Researcher: The target is a response regulator transcription factor from Pedobacter, possibly just one domain of it: MNKTIFLLEDDPDISDILAYVLDNSGYRVKATARVSDFCSDIEEQSPDLIILDIMLPDGNGIDVCSKIKHEKKWKNIPVIMMSAAYSAKDNICDQCGADGFISKPFDINQLLKRVEALAS

The starting nanobody, numbered sequentially along its chain, is: EVQLVESGGGLVQAGGSLRLSCVASGIIDDNDLMAWYRQPPGNERDWVATIFQTITLYADSVKGRFTVSRDNAKNTLYLQMNSLEPEDTATYYCWDFDRDIWGQGTLVTVSS

Computed backbone of the complex, before any changes:
Amino acid sequence: MNKTIFLLEDDPDISDILAYVLDNSGYRVKATARVSDFCSDIEEQSPDLIILDIMLPDGNGIDVCSKIKHEKKWKNIPVIMMSAAYSAKDNICDQCGADGFISKPFDINQLLKRVEALAS
Amino acid sequence: EVQLVESGGGLVQAGGSLRLSCVASGIIDDNDLMAWYRQPPGNERDWVATIFQTITLYADSVKGRFTVSRDNAKNTLYLQMNSLEPEDTATYYCWDFDRDIWGQGTLVTVSS
Repeated sequence: MNKTIFLLEDDPDISDILAYVLDNSGYRVKATARVSDFCSDIEEQSPDLIILDIMLPDGNGIDVCSKIKHEKKWKNIPVIMMSAAYSAKDNICDQCGADGFISKPFDINQLLKRVEALAS
Repeated sequence: EVQLVESGGGLVQAGGSLRLSCVASGIIDDNDLMAWYRQPPGNERDWVATIFQTITLYADSVKGRFTVSRDNAKNTLYLQMNSLEPEDTATYYCWDFDRDIWGQGTLVTVSS
């Protein structure tokens, strides 16, 4: 049974590349561009891993990650945060409890290694 | 079995330009995700650029100076490198994500 990844990313180019790469690596990807759609999806189905952009049109991915990590039903789902602000990496993980971090623009090889390690 | 062969490396002065080629021995097209990486002497392999369909992505250190492109009729991936700096000195590798294969690399040396 393929593991499911929820992807919250509003840039269509980044979302298309991530969905392509993860699908061809054996994952089932559900991509959304807005916090509201992501929140609706996770209420219906819990994924095996979550990838979140910090800057979203209707919210902040740090707040989304914090919500996930404080809910009993979701707190054990690994979360990878994506940001252009690499220098703030340690503060972001401490603030929301994220399990990993990827800077944008991203190295696909590094992304795949992080996903495999966390979704195993 | 598809192989990737990089070429076009060499010695160039700072501010100069080079164009690298990566020739695939098999058919590539727009749905193949391909990338350039580089390994500076004594350092880890760093990501440079990615191309997938019409999408191109660049590492911050090369953005505005490097352009990735491909010619599907020639099964060739290119990296146009302009305004070269000494820190661009590295062995440049071509990667095909779909086949998970790497070329052997081509050395670029930028002198000050």

Modeller: All structures here are computed, so every effect on binding is a prediction rather than a measurement.

Researcher: Would L to V at position 57 and F to L at position 97 tighten or loosen the nanobody's grip?

Modeller: Loosen it, the predictions say. In CDR3, F97 lies against the target's Y20, V21, N24 and L112, while the smaller leucine reaches only Y20 and V21. In CDR2, residue 57 trades target I17 for F106. Losing the ring's coverage may be the cost, and the starting design remains the current lead.

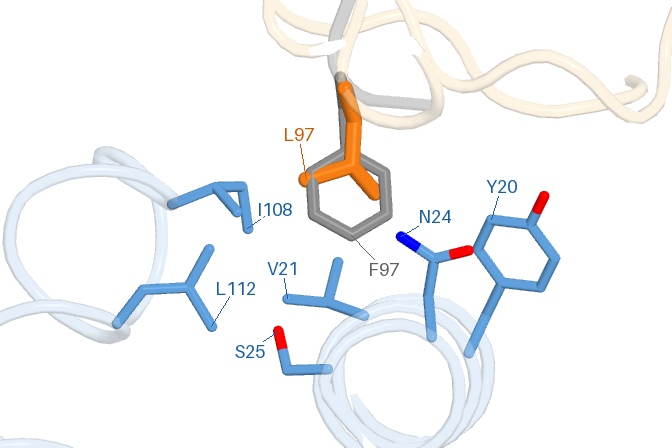
F to L at position 97 near target Y20, V21, N24 and L112, with the old side chain gray, the new orange and the target blue. Dashes in these pictures mark polar contacts in a single prediction; only those that persist from model to model count as bonds in the text.

Researcher: Do N to F at position 31 and F to D at position 97 leave binding unchanged?

Modeller: No, predicted binding goes down. CDR1 residue 31 keeps its backbone hydrogen bond to target Y20. D97 hydrogen-bonds to target N24 but gives up the ring's packing, probably a poor trade on a largely hydrophobic helix surface.

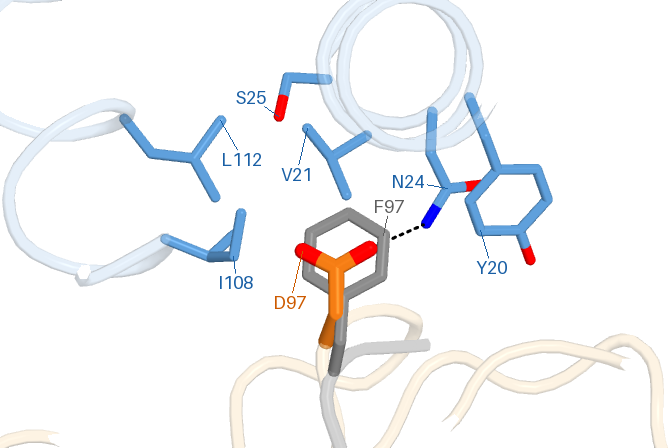
F to D at position 97 near target Y20, V21, N24 and L112.

Researcher: If I introduce F to W at position 52, T to K at position 56 and L to M at position 57, does binding go down?

Modeller: No, it is predicted to rise, making this the current lead. In CDR2, W52 keeps the contacts with target I17 and Y20, and its larger ring adds D16. Residue 57 moves from target I17 to F106, while 56 has no steady contact before or after. Broader packing may help, though the replacements share the credit.

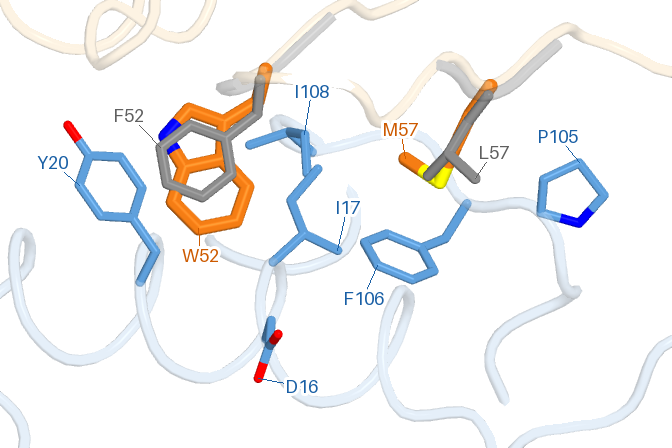
F to W at position 52 and L to M at position 57 near target D16, I17, Y20 and F106.

Researcher: Would M to Y at position 57 and F to H at position 97 tighten or loosen the grip?

Modeller: Loosen it greatly, by prediction. Y57 adds target I14 and P105 to the F106 contact, but H97 keeps only target V21 and N24, losing Y20 and L112. A smaller, more polar ring seems a poor substitute there.

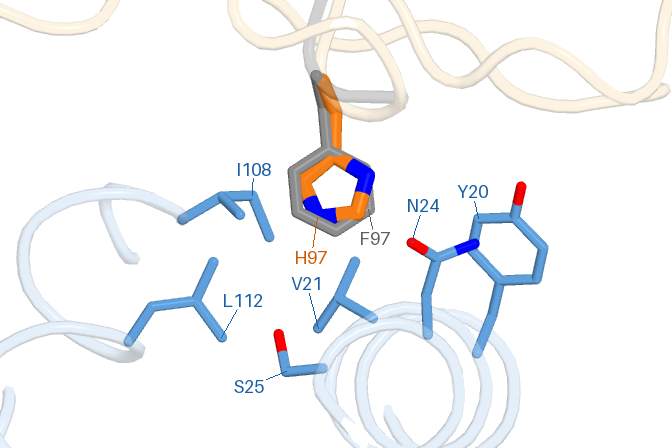
F to H at position 97 near target Y20, V21, N24 and L112.

Researcher: Do W to Y at position 52 and W to H at position 95 leave binding unchanged?

Modeller: No, computed binding falls sharply. Y52 holds target I17 and Y20 but loses D16. In CDR3, W95 rests on target I108 and N109, whereas histidine only grazes N109. Both smaller rings cover less surface, which likely explains the drop.

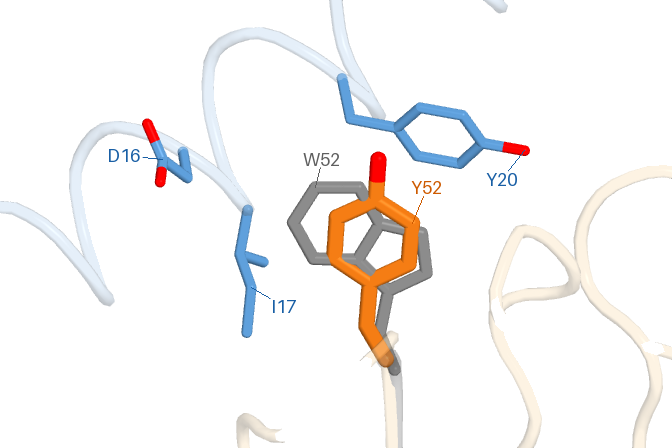
W to Y at position 52 near target D16, I17 and Y20.

Researcher: If I introduce N to I at position 31 and T to H at position 54, does binding go down?

Modeller: No, it goes up in the model, and this becomes the current lead. Residue 31 keeps its bond to target Y20, which uses the backbone. T54 has no steady contact, but H54 touches target D13 and hydrogen-bonds to it. Histidine can donate to a carboxylate, a plausible source of the gain, though it isn't tested alone.

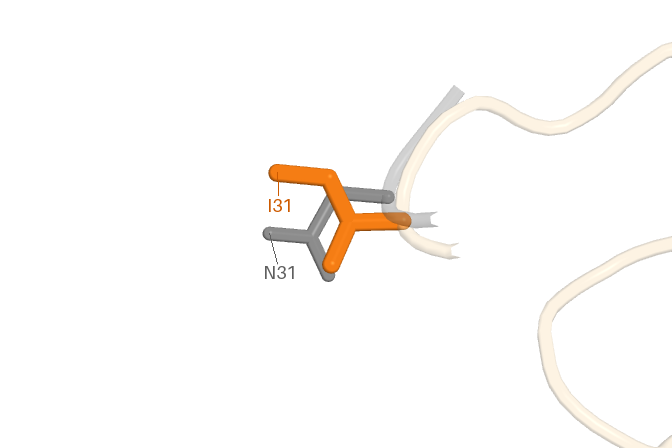
N to I at position 31, with no target residue close enough to draw.

Researcher: On this lead, would W to Y at position 52 and W to H at position 95 tighten or loosen the grip?

Modeller: Loosen it again, as modelled. The same contacts with target D16 and I108 disappear, and H95 only brushes N109. The nanobody's M57 and F97 pick up target I108, apparently without making up for the tryptophans.

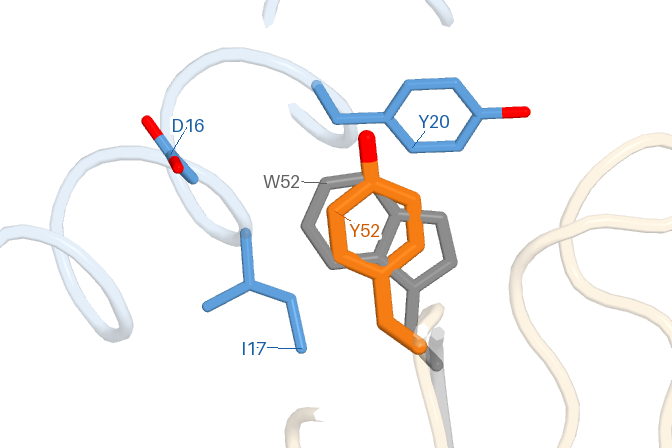
W to Y at position 52 beside target D16, I17 and Y20.

Researcher: Do M to K at position 57 and W to I at position 95 leave binding unchanged?

Modeller: No, predicted binding drops steeply, and the nanobody sits differently. M57 lies on target P105 and F106 in the current lead, whereas K57 hydrogen-bonds to A117, L118 and S120 at the target's C-terminus. I95 has no steady contact. Removing two hydrophobic supports may undo the original fit.

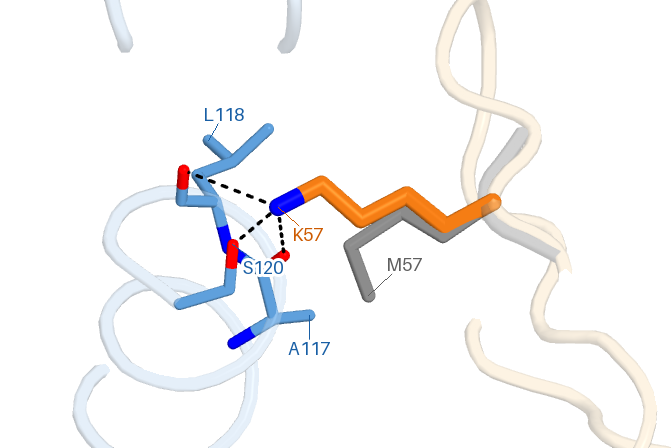
M to K at position 57 near target A117, L118 and S120, with the old binder laid onto the new pose.

Researcher: If I introduce L to W at position 33, H to N at position 54 and I to H at position 55, does binding go down?

Modeller: Yes, the predicted drop is large, and no reliable binding position emerges. In the current lead, CDR1's L33 nestles against target I17, Y20 and I108, H54 bonds to D13, and I55 touches D13 and I17. Tryptophan might crowd the leucine's space, but there are no trustworthy new contacts to check.

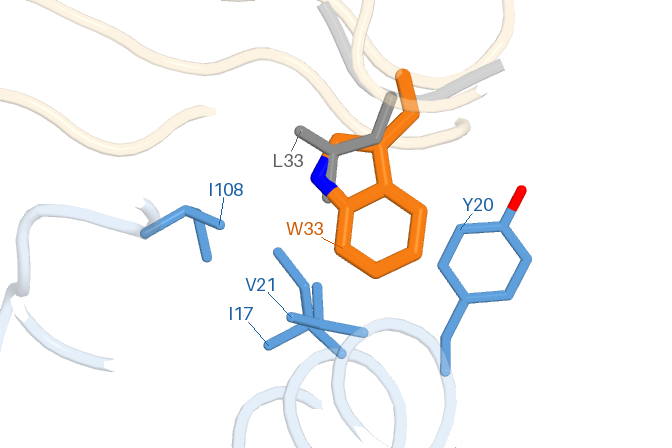
L to W at position 33 near target I17, Y20, V21 and I108, laid onto the earlier design's pose.

Researcher: Would T to I at position 50 and Y to K at position 58 tighten or loosen the grip?

Modeller: The model says loosen it. I50 settles against target I17 and I108, which threonine only skims, and residue 58 stays marginal at target P105. Elsewhere, the nanobody's Y37 loses packing against target N109, and F97 swaps L112 for I108. The contacts don't clearly explain the decline.

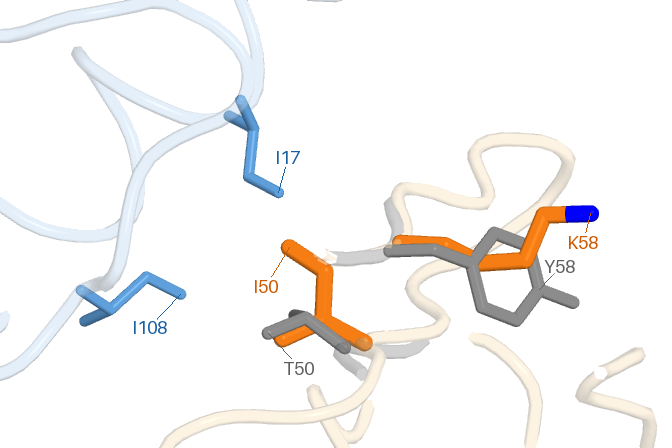
T to I at position 50 and Y to K at position 58, with target I17 and I108.

Researcher: Do I to D at position 31, L to Q at position 33 and Y to R at position 58 leave binding unchanged?

Modeller: No, expected binding is far weaker, with no dependable placement. The current lead uses residue 31 for a backbone bond and residue 58 hardly at all. Polar glutamine in L33's hydrophobic niche is therefore a suspect, though the new charges could also matter.

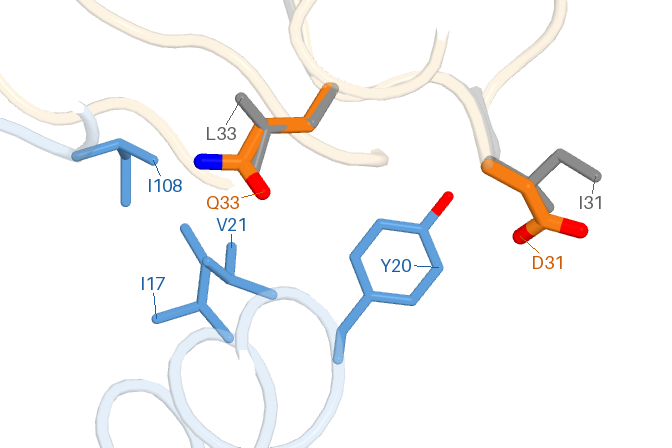
L to Q at position 33 and I to D at position 31 near target I17, Y20 and I108, laid onto the earlier design's pose.

Researcher: If I introduce L to F at position 33, T to V at position 50 and F to R at position 97, does binding go down?

Modeller: Yes, heavily, and the prediction settles on no convincing complex. T50 makes little contact, but L33 and F97 both lean on target Y20 and nearby hydrophobic residues. Added bulk at 33 and charge at 97 could each disturb that cluster.

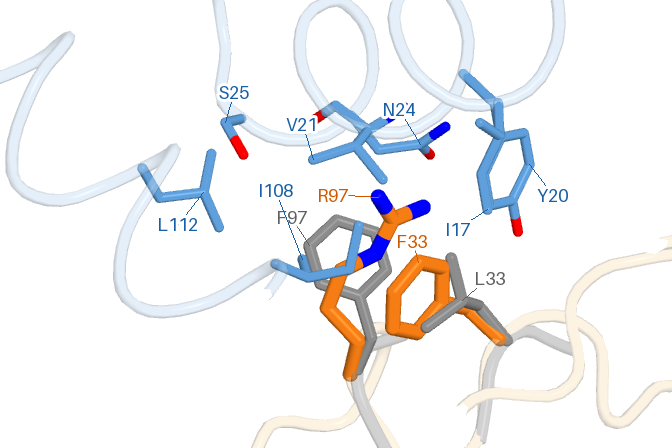
F to R at position 97 and L to F at position 33 near target I17, Y20, V21 and L112, laid onto the earlier design's pose.

Researcher: Would I to M at position 28 and D to P at position 98 tighten or loosen the grip?

Modeller: Neither, likely, going by the predictions, so the current lead stays. Residue 28 has no steady contact either way. D98 touches and hydrogen-bonds to target Y20, while proline barely reaches it, suggesting that bond is dispensable.

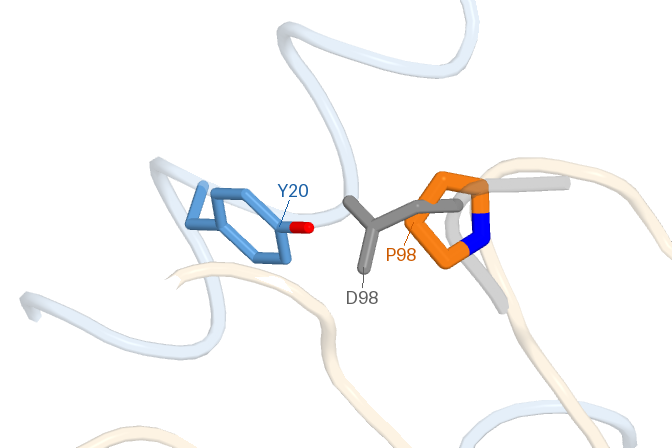
D to P at position 98 beside target Y20.

Researcher: Do M to V at position 57 and D to L at position 98 leave binding unchanged?

Modeller: No, modelled binding goes down. The shorter V57 loses target P105 and F106, and L98 leaves target Y20 for N24. The nanobody's H54 also loses its bond to target D13. Since proline is tolerated at 98, I suspect the valine more.

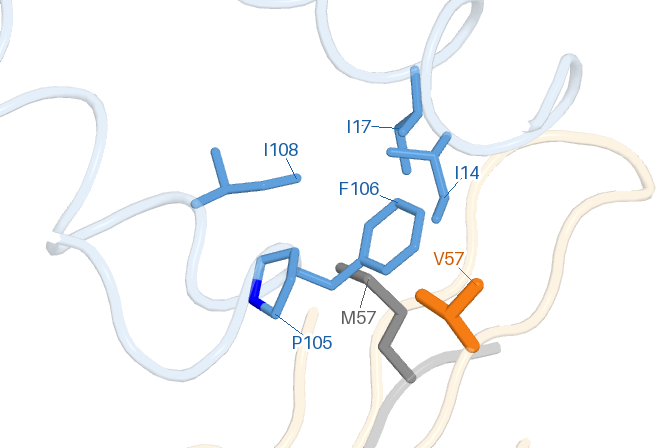
M to V at position 57 near target I17, P105 and F106.

Researcher: If I introduce L to I at position 33 and W to S at position 52, does binding go down?

Modeller: Yes, it is predicted to fall a long way, with no credible docking. Both original residues press on target I17 and Y20. Serine removes a broad ring and isoleucine branches closer to the backbone, so the pair probably spoils the fit against that helix.

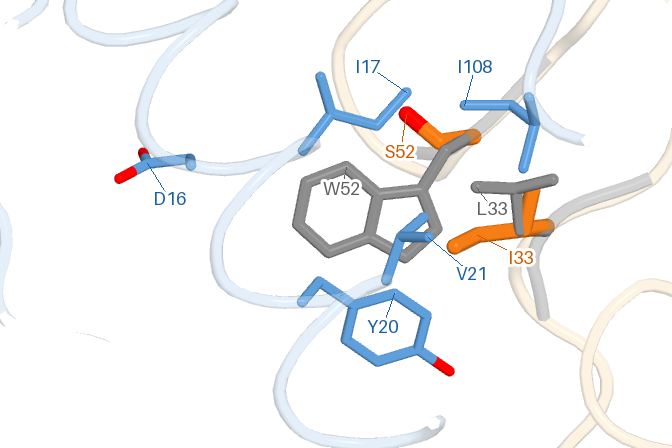
L to I at position 33 and W to S at position 52 near target D16, I17 and Y20, laid onto the earlier design's pose.

Researcher: Would Q to R at position 53 and D to E at position 98 tighten or loosen the grip?

Modeller: Tighten it, according to the model, giving a new lead. R53 just reaches target Y20, where glutamine has no steady contact, and the longer E98 keeps the hydrogen bond to Y20. The nanobody's D32 gains packing on Y20 and F97 on target I108, while I31 loses its backbone bond. These small shifts reveal no clear cause.

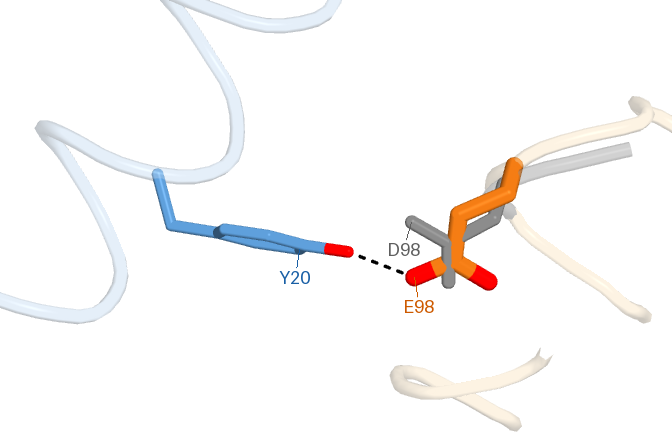
D to E at position 98 beside target Y20.

Researcher: Which design is best overall?

Modeller: That last one, predicted to bind far better than the start, with a confidently modelled interface. It carries I31, W52, R53, H54, K56, M57 and E98: EVQLVESGGGLVQAGGSLRLSCVASGIIDDIDLMAWYRQPPGNERDWVATIWRHIKMYADSVKGRFTVSRDNAKNTLYLQMNSLEPEDTATYYCWDFERDIWGQGTLVTVSS

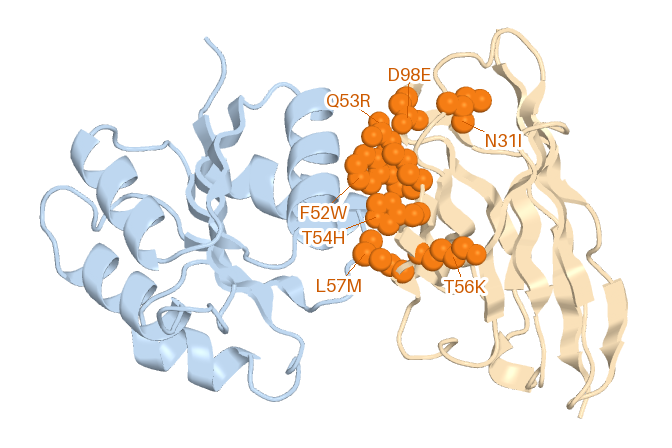
The final complex, target pale blue and nanobody pale orange, with side chains that differ from the start as orange spheres.

Researcher: What does this target want from a binder?

Modeller: The predictions favor hydrophobic coverage of its helical face around I17, Y20, V21 and I108, supplied by the nanobody's L33 and the large rings of W52, W95 and F97, with I55 alongside. The target's P105 to D107 loop takes framework W47 and the long, flexible M57. Hydrogen-bonding side chains suit the polar spots: nanobody H54 for target D13, framework Y37 for D107 and N109, and, less critically, E98 for Y20.

The predictions argue against shrinking those rings, putting charge at 57 or 97, shortening 57 to valine, or replacing L33. Because every design combines replacements, these preferences for individual positions remain inferences.